Editing a nanobody against the bacterial protein HY575_02460

The starting design is a 114-residue nanobody that lies across strands and loops of its target, the bacterial UPF0102 protein HY575_02460. Every structure and change in binding described here is a prediction, not a measurement.

Target: MSRRQEVAVAGEAAARAFLEARGLRVLASRFRALRGEIDLVAREGSTVVFVEVKTRRTATFGPPEGAVRAPKQRQIAKVAEAFLSASGLRGAPCRFDVVAVDLAAHPARVTWIRDAFPAEGLPLL

Starting design: QVQLVESGGGLVQAEGSLRLSCLVSGDLFSDYGVGWYRQAPGKQREFVARINSVDNTWYADSVRGRFTISKDNSKKTLYLQMGSLQPEDTAVYYCRLGASGVYWGQGTQVTVSS

A model of the two together, with the target as the first chain:
């Protein structure tokens, strides 16, 4: 496992723990469909939350979030639609969040950006 | 309970301007994304603009460059500054907040005459 892969795994574990501590139920990790992947899928109340996890190890000031660029947003939206269909959750309200994890901080700093981007092509619930 | 109340709609001539406001009661405003959607008669509700908790913004292609979304966390108010309005912008405009569920306002009518 490469160092980059180890950082990604640690960041996703931190994000999962962070969301679960706040009452979200994680439904899937690294869900793959249509040549794309969603890092975490969770539920907050009636809402299905699709989560992009962004992780860094270097000490920098400010949140580690980056804008999710439009091609990635479109890819995530298609994979999300496949998840909703496969899970029998079509029509459920959904949103796309970013969880930014700064592993250089002690303890690791987690920033949760809810509703981080709209889903082009999905129903706007 | 979260309530969203839109205001600022009205009748305006083409190329005119309007500013919409949405007052959000409750504690969710600062932490969740909020946005504007619109629905013209006989059409599906469509995305207009969105702003998230860190002030990143997104716009539908049809309004980019003409509309500006902003918010004031201290007033719990979302704004939409609409410029260069055209008759095809005529719709009911809705404020939306997405949290553990989805919350909508009742809407405000914008009518752009030619």
């Amino acid at each position: 496992m490469s160092r980059r892969q180890e950082v990604a795994v640690a960041g996703e574990a931190a994000a999962r723990a962070f969301l679960e501590a706040r009452g979200l139920r994680v439904l899937a990790s690294r869900f793959r469909a249509l040549r794309g992947e969603i890092d975490l899928v969770a539920r907050e109340g009636s809402t299905v939350v699709f989560v992009e996890v962004k992780t860094r190890r270097t000490a920098t000031f400010g949140p580690p979030e980056g804008a999710v660029r439009a091609p990635k947003q479109r890819q995530i939206a298609k994979v999300a639609e496949a998840f909703l269909s496969a899970s029998g959750l079509r029509g459920a309200p959904c949103r796309f969040d970013v969880v930014a994890v700064d592993l250089a901080a002690h303890p690791a700093r987690v920033t949760w950006i809810r509703d981080a981007f709209p889903a082009e092509g999905l129903p706007l619930l | 309970q979260v309530q969203l109340v839109e205001s600022g709609g009205g009748l305006v001539q083409a190329e005119g301007s309007l500013r919409l406001s949405c007052l959000v009661s409750g504690d969710l405003f600062s932490d969740y994304g909020v946005g504007w959607y619109r629905q013209a008669p006989g059409k599906q509700r469509e995305f207009v603009a969105r702003i998230n908790s860190v002030d990143n913004t997104w716009y539908a292609d049809s309004v980019r460059g003409r509309f500006t979304i902003s918010k004031d966390n201290s007033k719990k108010t979302l704004y939409l500054q609409m410029g260069s309005l055209q008759p095809e912008d005529t719709a009911v405009y809705y404020c939306r907040l997405g949290a553990s569920g989805v919350y909508w306002g009742q809407g405000t009518q914008v009518t752009v005459s030619s």

Numbering is sequential along each chain, with no antibody scheme, and residues are the binder's unless marked as the target's. In CDR1, Y32 hydrogen-bonds to target E44 and R114. In CDR2, R50 forms a salt bridge with target D115, and W58 covers target A116, F117 and P118. CDR3 residues 99 to 101 make backbone hydrogen bonds to target T47. Each trial is compared with the template, the best design so far.

Q: How does R96F affect the thermodynamic favourability of binding?

A: It is predicted to go up. In CDR3, R96 hydrogen-bonds to the backbone of target L125, whereas F96 has no stable contact. N52 newly meets target D115. Phenylalanine may suit the target's leucine-bearing tail, though its own contacts do not explain the gain. R96F enters the template.

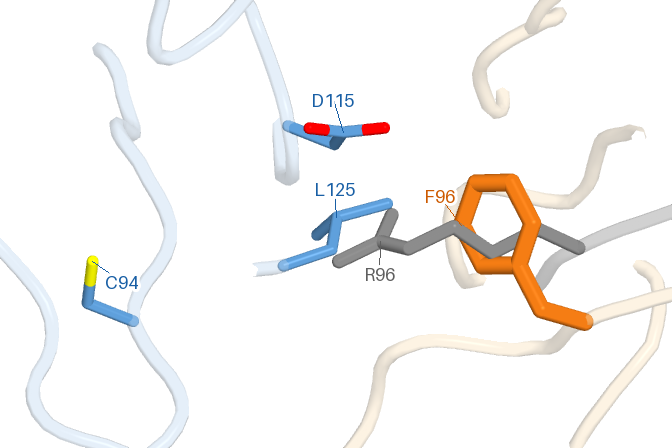
R96F near target C94, D115 and L125, with the old side chain gray, the new one orange and target residues blue. These views use one predicted model apiece and draw its polar contacts as dashes; the discussion ignores those that don't recur across predictions.

Q: Should V102I be avoided?

A: Not necessarily; it is about neutral in the model. V102 in CDR3 rests on target P93, and the larger isoleucine also reaches target L125, while D31 gains a backbone hydrogen bond to target R114. These additions bring no clear benefit, so the template keeps valine.

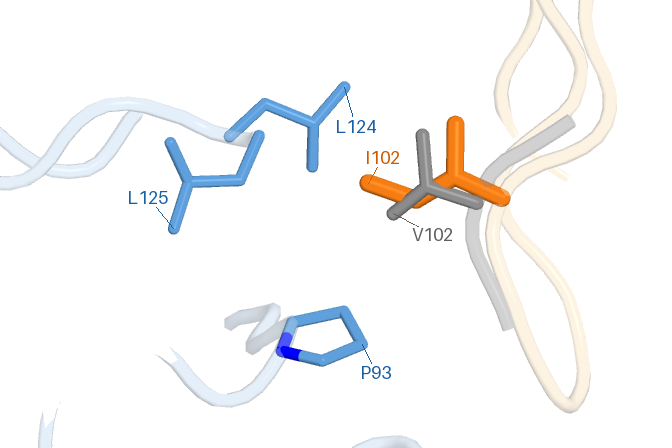
V102I beside target P93, L124 and L125.

Q: Might S53Q/A99N be expected to bind more poorly?

A: Yes, far poorer binding is expected. S53 in CDR2 only grazes target R114, while the backbone of A99 hydrogen-bonds to target T47 and R95. The variant cannot be placed reliably. Asparagine may disturb the close approach of CDR3, but neither edit is isolated. Both are dropped.

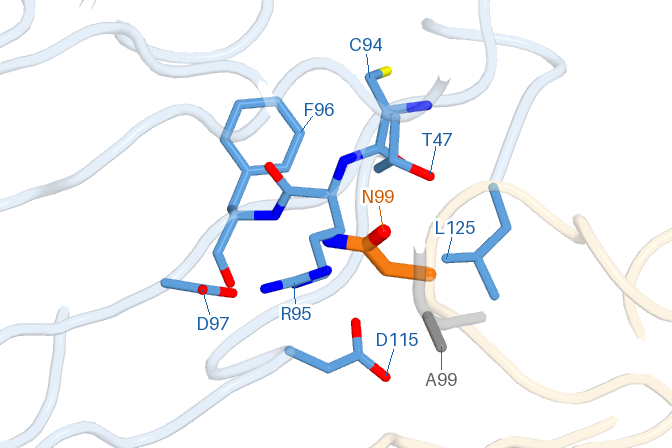
A99N laid onto the template's pose, near target T47, R95 and D115.

Q: If F96R/G98A were built, would it beat the template?

A: Probably not; it is predicted to fall short. The restored arginine merely brushes target C94 and L124, and A98, like glycine, hardly meets target R95. Elsewhere, Y32 stops packing against target E44, and N52 loses its hydrogen bond and packing with target D115. This agrees with the earlier preference for F96, although G98A may contribute. The template stands.

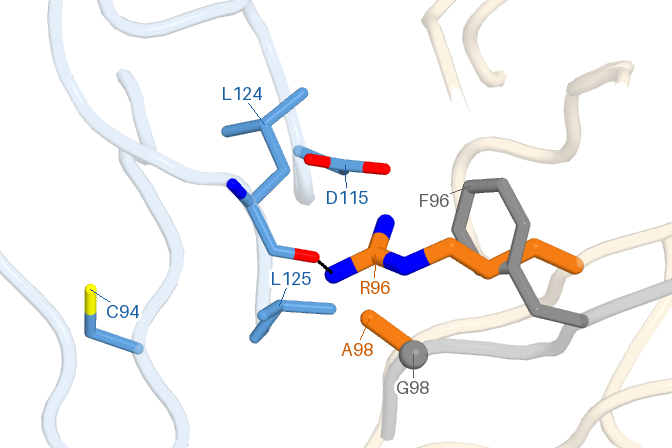
F96R/G98A near target C94, D115, L124 and L125.

Q: What does V54W do to the favourability of binding?

A: It goes down in the model. V54 in CDR2 lightly touches target I113, whereas tryptophan spreads over target P63, T111 and I113. The broader contact does not explain the decline, and valine stays.

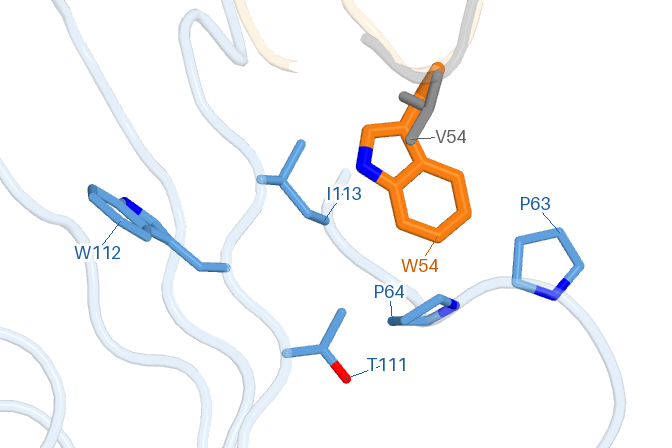
V54W beside target P63, T111 and I113.

Q: Is G33P/G101R a pair to avoid?

A: No, it boosts predicted binding. G33 in CDR1 scarcely reaches target D115, but proline packs against target R95, D115 and L125. R101 loses glycine's backbone hydrogen bond to target T47 and only skims target S46 and T47. D31 gains a backbone bond to target R114, and W58 reaches target D115. Meanwhile, Y32's packing and A99's backbone bond with target R95 disappear, and R50 leaves target P118. Proline may fill space and stiffen its loop, but the credit cannot be divided. Both edits enter the template.

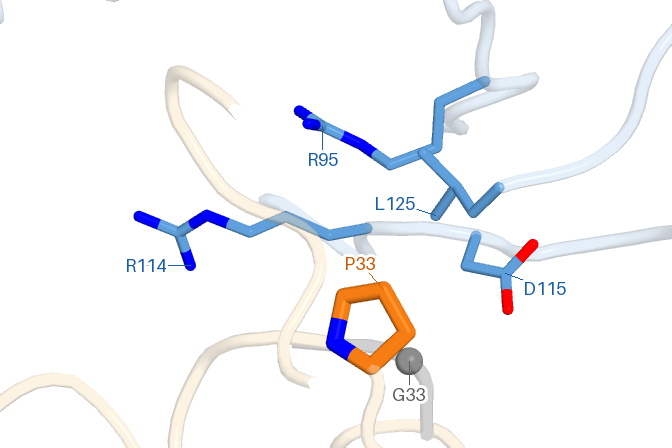
G33P near target R95, R114, D115 and L125.

Q: Would poorer binding be expected from Y32H/P33S?

A: Yes, much poorer binding is predicted. Histidine keeps tyrosine's hold on target R114 but loses target E44, perhaps because it is shorter. Serine hydrogen-bonds to target D115 but gives up proline's packing against target R95 and L125. S100 also loses a backbone hydrogen bond to target S46. Neither edit is kept.

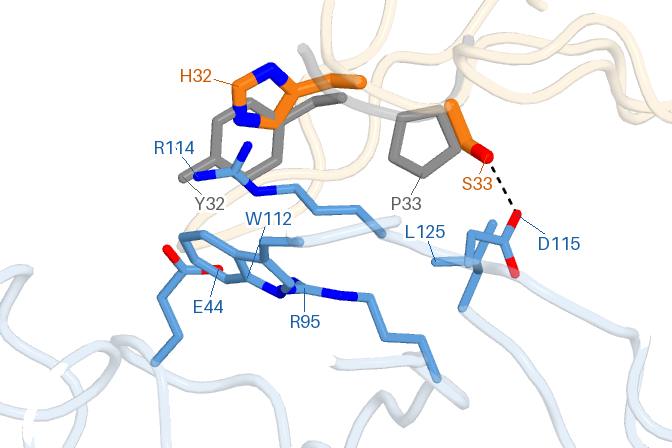
Y32H/P33S near target E44, R95, R114 and D115.

Q: Assuming Y32F/S53N were built, would it outdo the template?

A: Probably not; it is predicted to fall far short, with no dependable pose. Phenylalanine keeps the ring of Y32 but lacks its hydroxyl, a natural hydrogen-bond partner for target E44 and R114. S53 has only marginal contact with target R114, so the missing hydroxyl is the likelier cause, though S53N is not cleared. The template is unchanged.

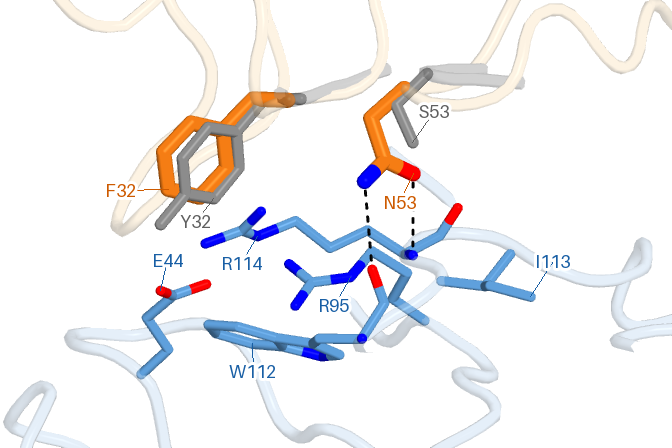
Y32F/S53N near target E44, I113 and R114.

Q: How is the favourability of binding affected by Y32H/R50T?

A: It drops sharply in the model, which finds no convincing placement. The edits replace both the tyrosine bonded to target E44 and R114 and the arginine paired with target D115. Short, neutral threonine cannot make that salt bridge. Either change could be responsible, and both are discarded.

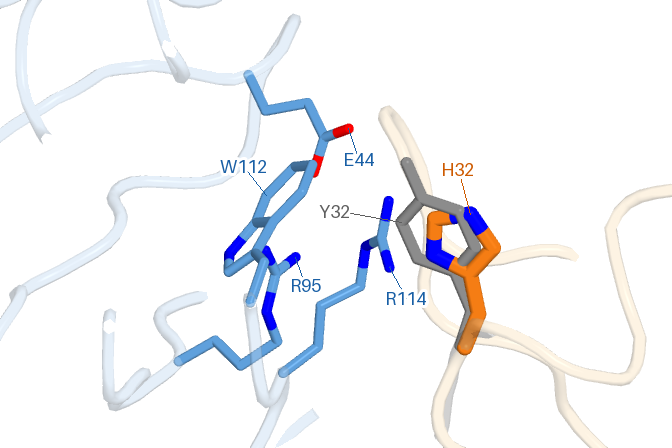
Y32H laid onto the template's pose, near target E44, R95 and R114.

Q: Should A99S be avoided in this template?

A: Yes, predicted binding drops steeply. Alanine's backbone hydrogen bond to target T47 gives way to serine packing against target R95. S100 gains hydrogen bonds to target E44 and R95, but Y32 loses target E44, and P33 trades target R95 for target R114. The added hydroxyl seems to shift the whole interface here. The edit is set aside.

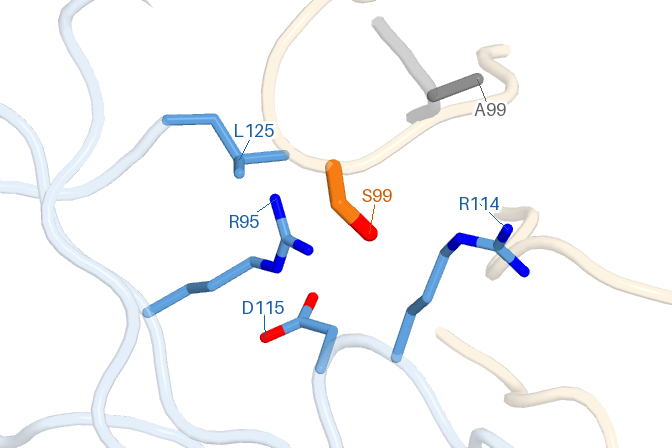
A99S near target R95, R114, D115 and L125, with the template laid onto the new pose.

Q: Might S100V bind the target more poorly?

A: Yes, far weaker binding is expected. S100 sits against target E44 and pairs its backbone with those of target S46 and T47. With valine, no trustworthy pose emerges. A branched, nonpolar side chain may fit badly in this close, polar spot, and serine remains.

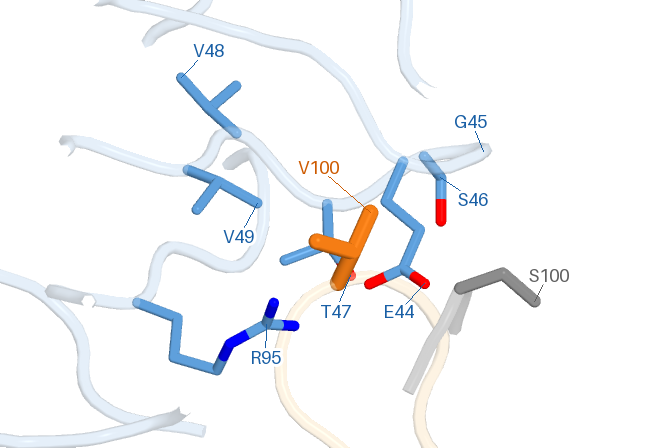
S100V laid onto the template's pose, near target E44, S46 and T47.

Q: Would Y32G/G98D, once built, beat the template?

A: Probably not; it is modelled as far worse, and its placement is uncertain. Glycine removes the side chain that engages target E44 and R114. Aspartate adds charge where G98 faintly touches target R95 and L125. Losing tyrosine could be enough, but the effects are not separated. Neither edit carries forward.

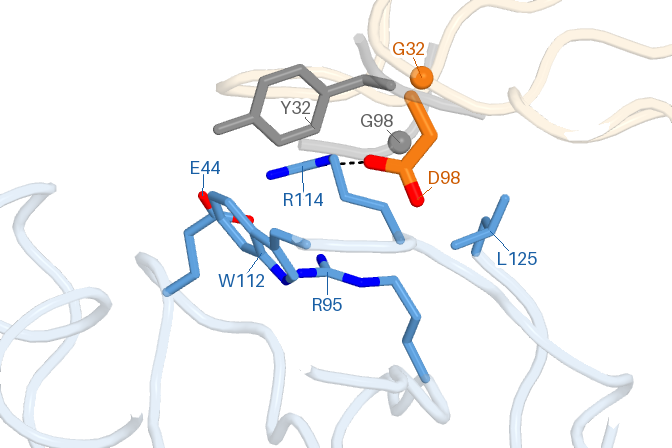
Y32G/G98D near target E44, R95, R114 and L125.

Q: How does G98Q change the favourability of binding?

A: It is essentially unaffected in the model. Where glycine makes little contact, glutamine lies against target L124 and L125 and hydrogen-bonds to the backbone of the former. However, S100 loses its backbone bonds to target T47, so gain and loss may cancel. The template stands.

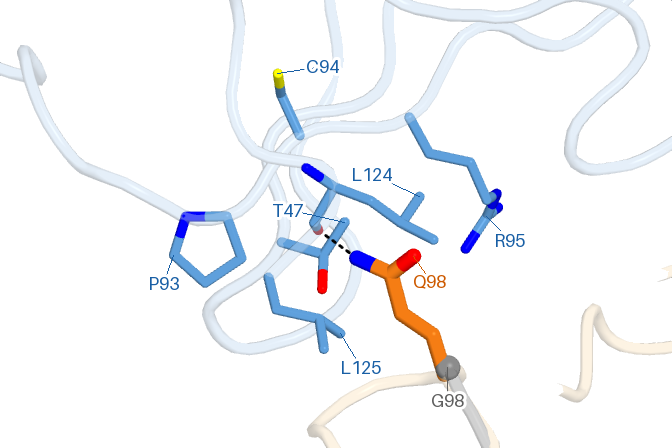
G98Q near target T47, R95, L124 and L125.

Q: Should a designer steer clear of D31Y/R101Y?

A: Yes, computed binding falls a long way. In CDR1, Y31 preserves aspartate's backbone hydrogen bond to target R114, while Y101 loses arginine's light contact with target S46 and T47. The damage may be indirect, since Y32 loses its hydrogen bond to target R114 and S100 its backbone bonds to target T47. Both edits are dropped.

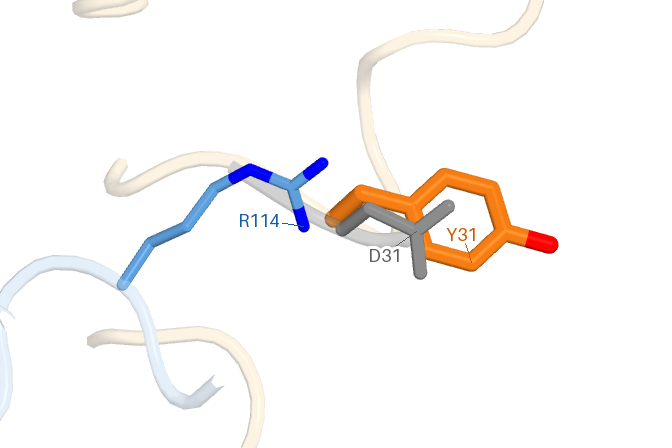
D31Y beside target R114.

Q: Might G98L/A99S be expected to bind more poorly?

A: No; it is predicted to bind far better. Unlike glycine, leucine packs against target T47, L124 and L125, and S99 retains the backbone hydrogen bond to target T47. R50 gains contact with target L124, while P33 loses target R95. Since A99S alone fares so badly, leucine probably drives the gain, perhaps holding CDR3 in place through nonpolar packing. Whether serine helps or is merely tolerated is unknown. Both edits enter the template.

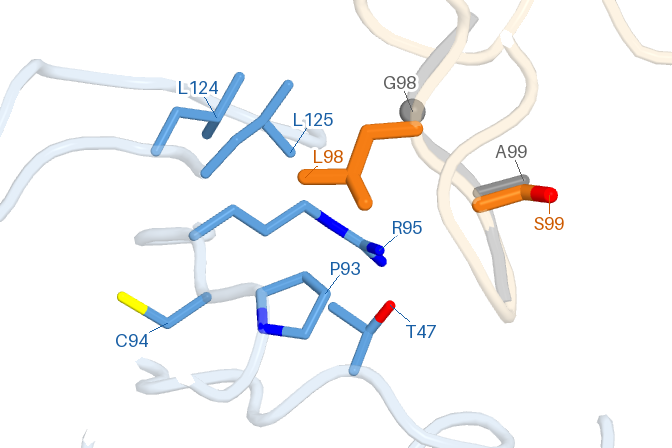
G98L/A99S near target T47, R95, L124 and L125.

Q: Assuming N52S/F96A were built, would it surpass the template?

A: Probably not; it is expected to trail far behind, and no reliable pose is found. In the template, N52 rests on target D115 and hydrogen-bonds to its backbone, while F96 now lies against target L124 and L125. The shorter side chains may fail to reach either patch, though their separate costs are unknown. Neither is kept.

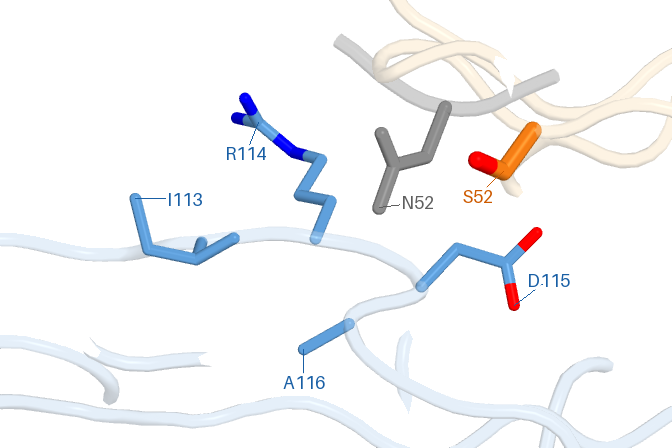
N52S near target I113, R114, D115 and A116.

The best design overall is R96F/G33P/G101R/G98L/A99S. It is predicted to bind far better than the start, with a confidently modelled interface.

Final design: QVQLVESGGGLVQAEGSLRLSCLVSGDLFSDYPVGWYRQAPGKQREFVARINSVDNTWYADSVRGRFTISKDNSKKTLYLQMGSLQPEDTAVYYCFLLSSRVYWGQGTQVTVSS

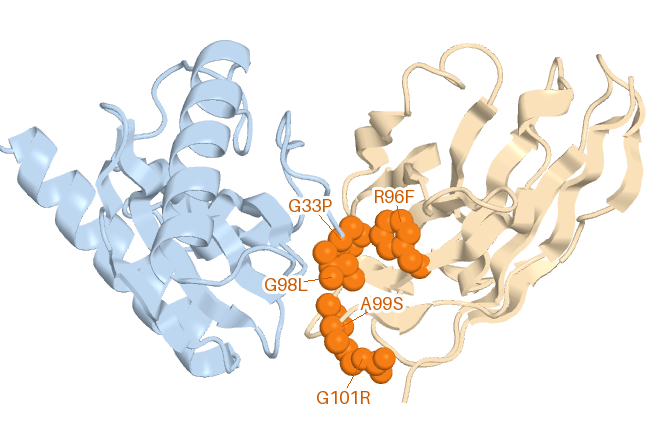
The final complex, with the target pale blue, the binder pale orange and side chains that differ from the start as orange spheres.

Against this target, the predictions favour polar anchors combined with nonpolar packing. The anchors are Y32 against target E44 and R114, R50 and N52 against target D115, and the backbone of small residues at 99 and 100 along target S46 and T47. F96 and L98 supply hydrophobic side chains for target L124 and L125, while compact P33 and aromatic W58 lie against the target loop around its D115. The evidence for positions 32, 33, 50 and 52 comes only from paired edits, and W58 is untested.

The predictions argue against replacing Y32, putting valine at 100 or tryptophan at 54, and using serine at 99 while 98 is still glycine. Extra contact alone does not ensure better predicted binding, and it seems most useful when the hydrogen bonds of Y32 and the backbone pairing of S100 survive.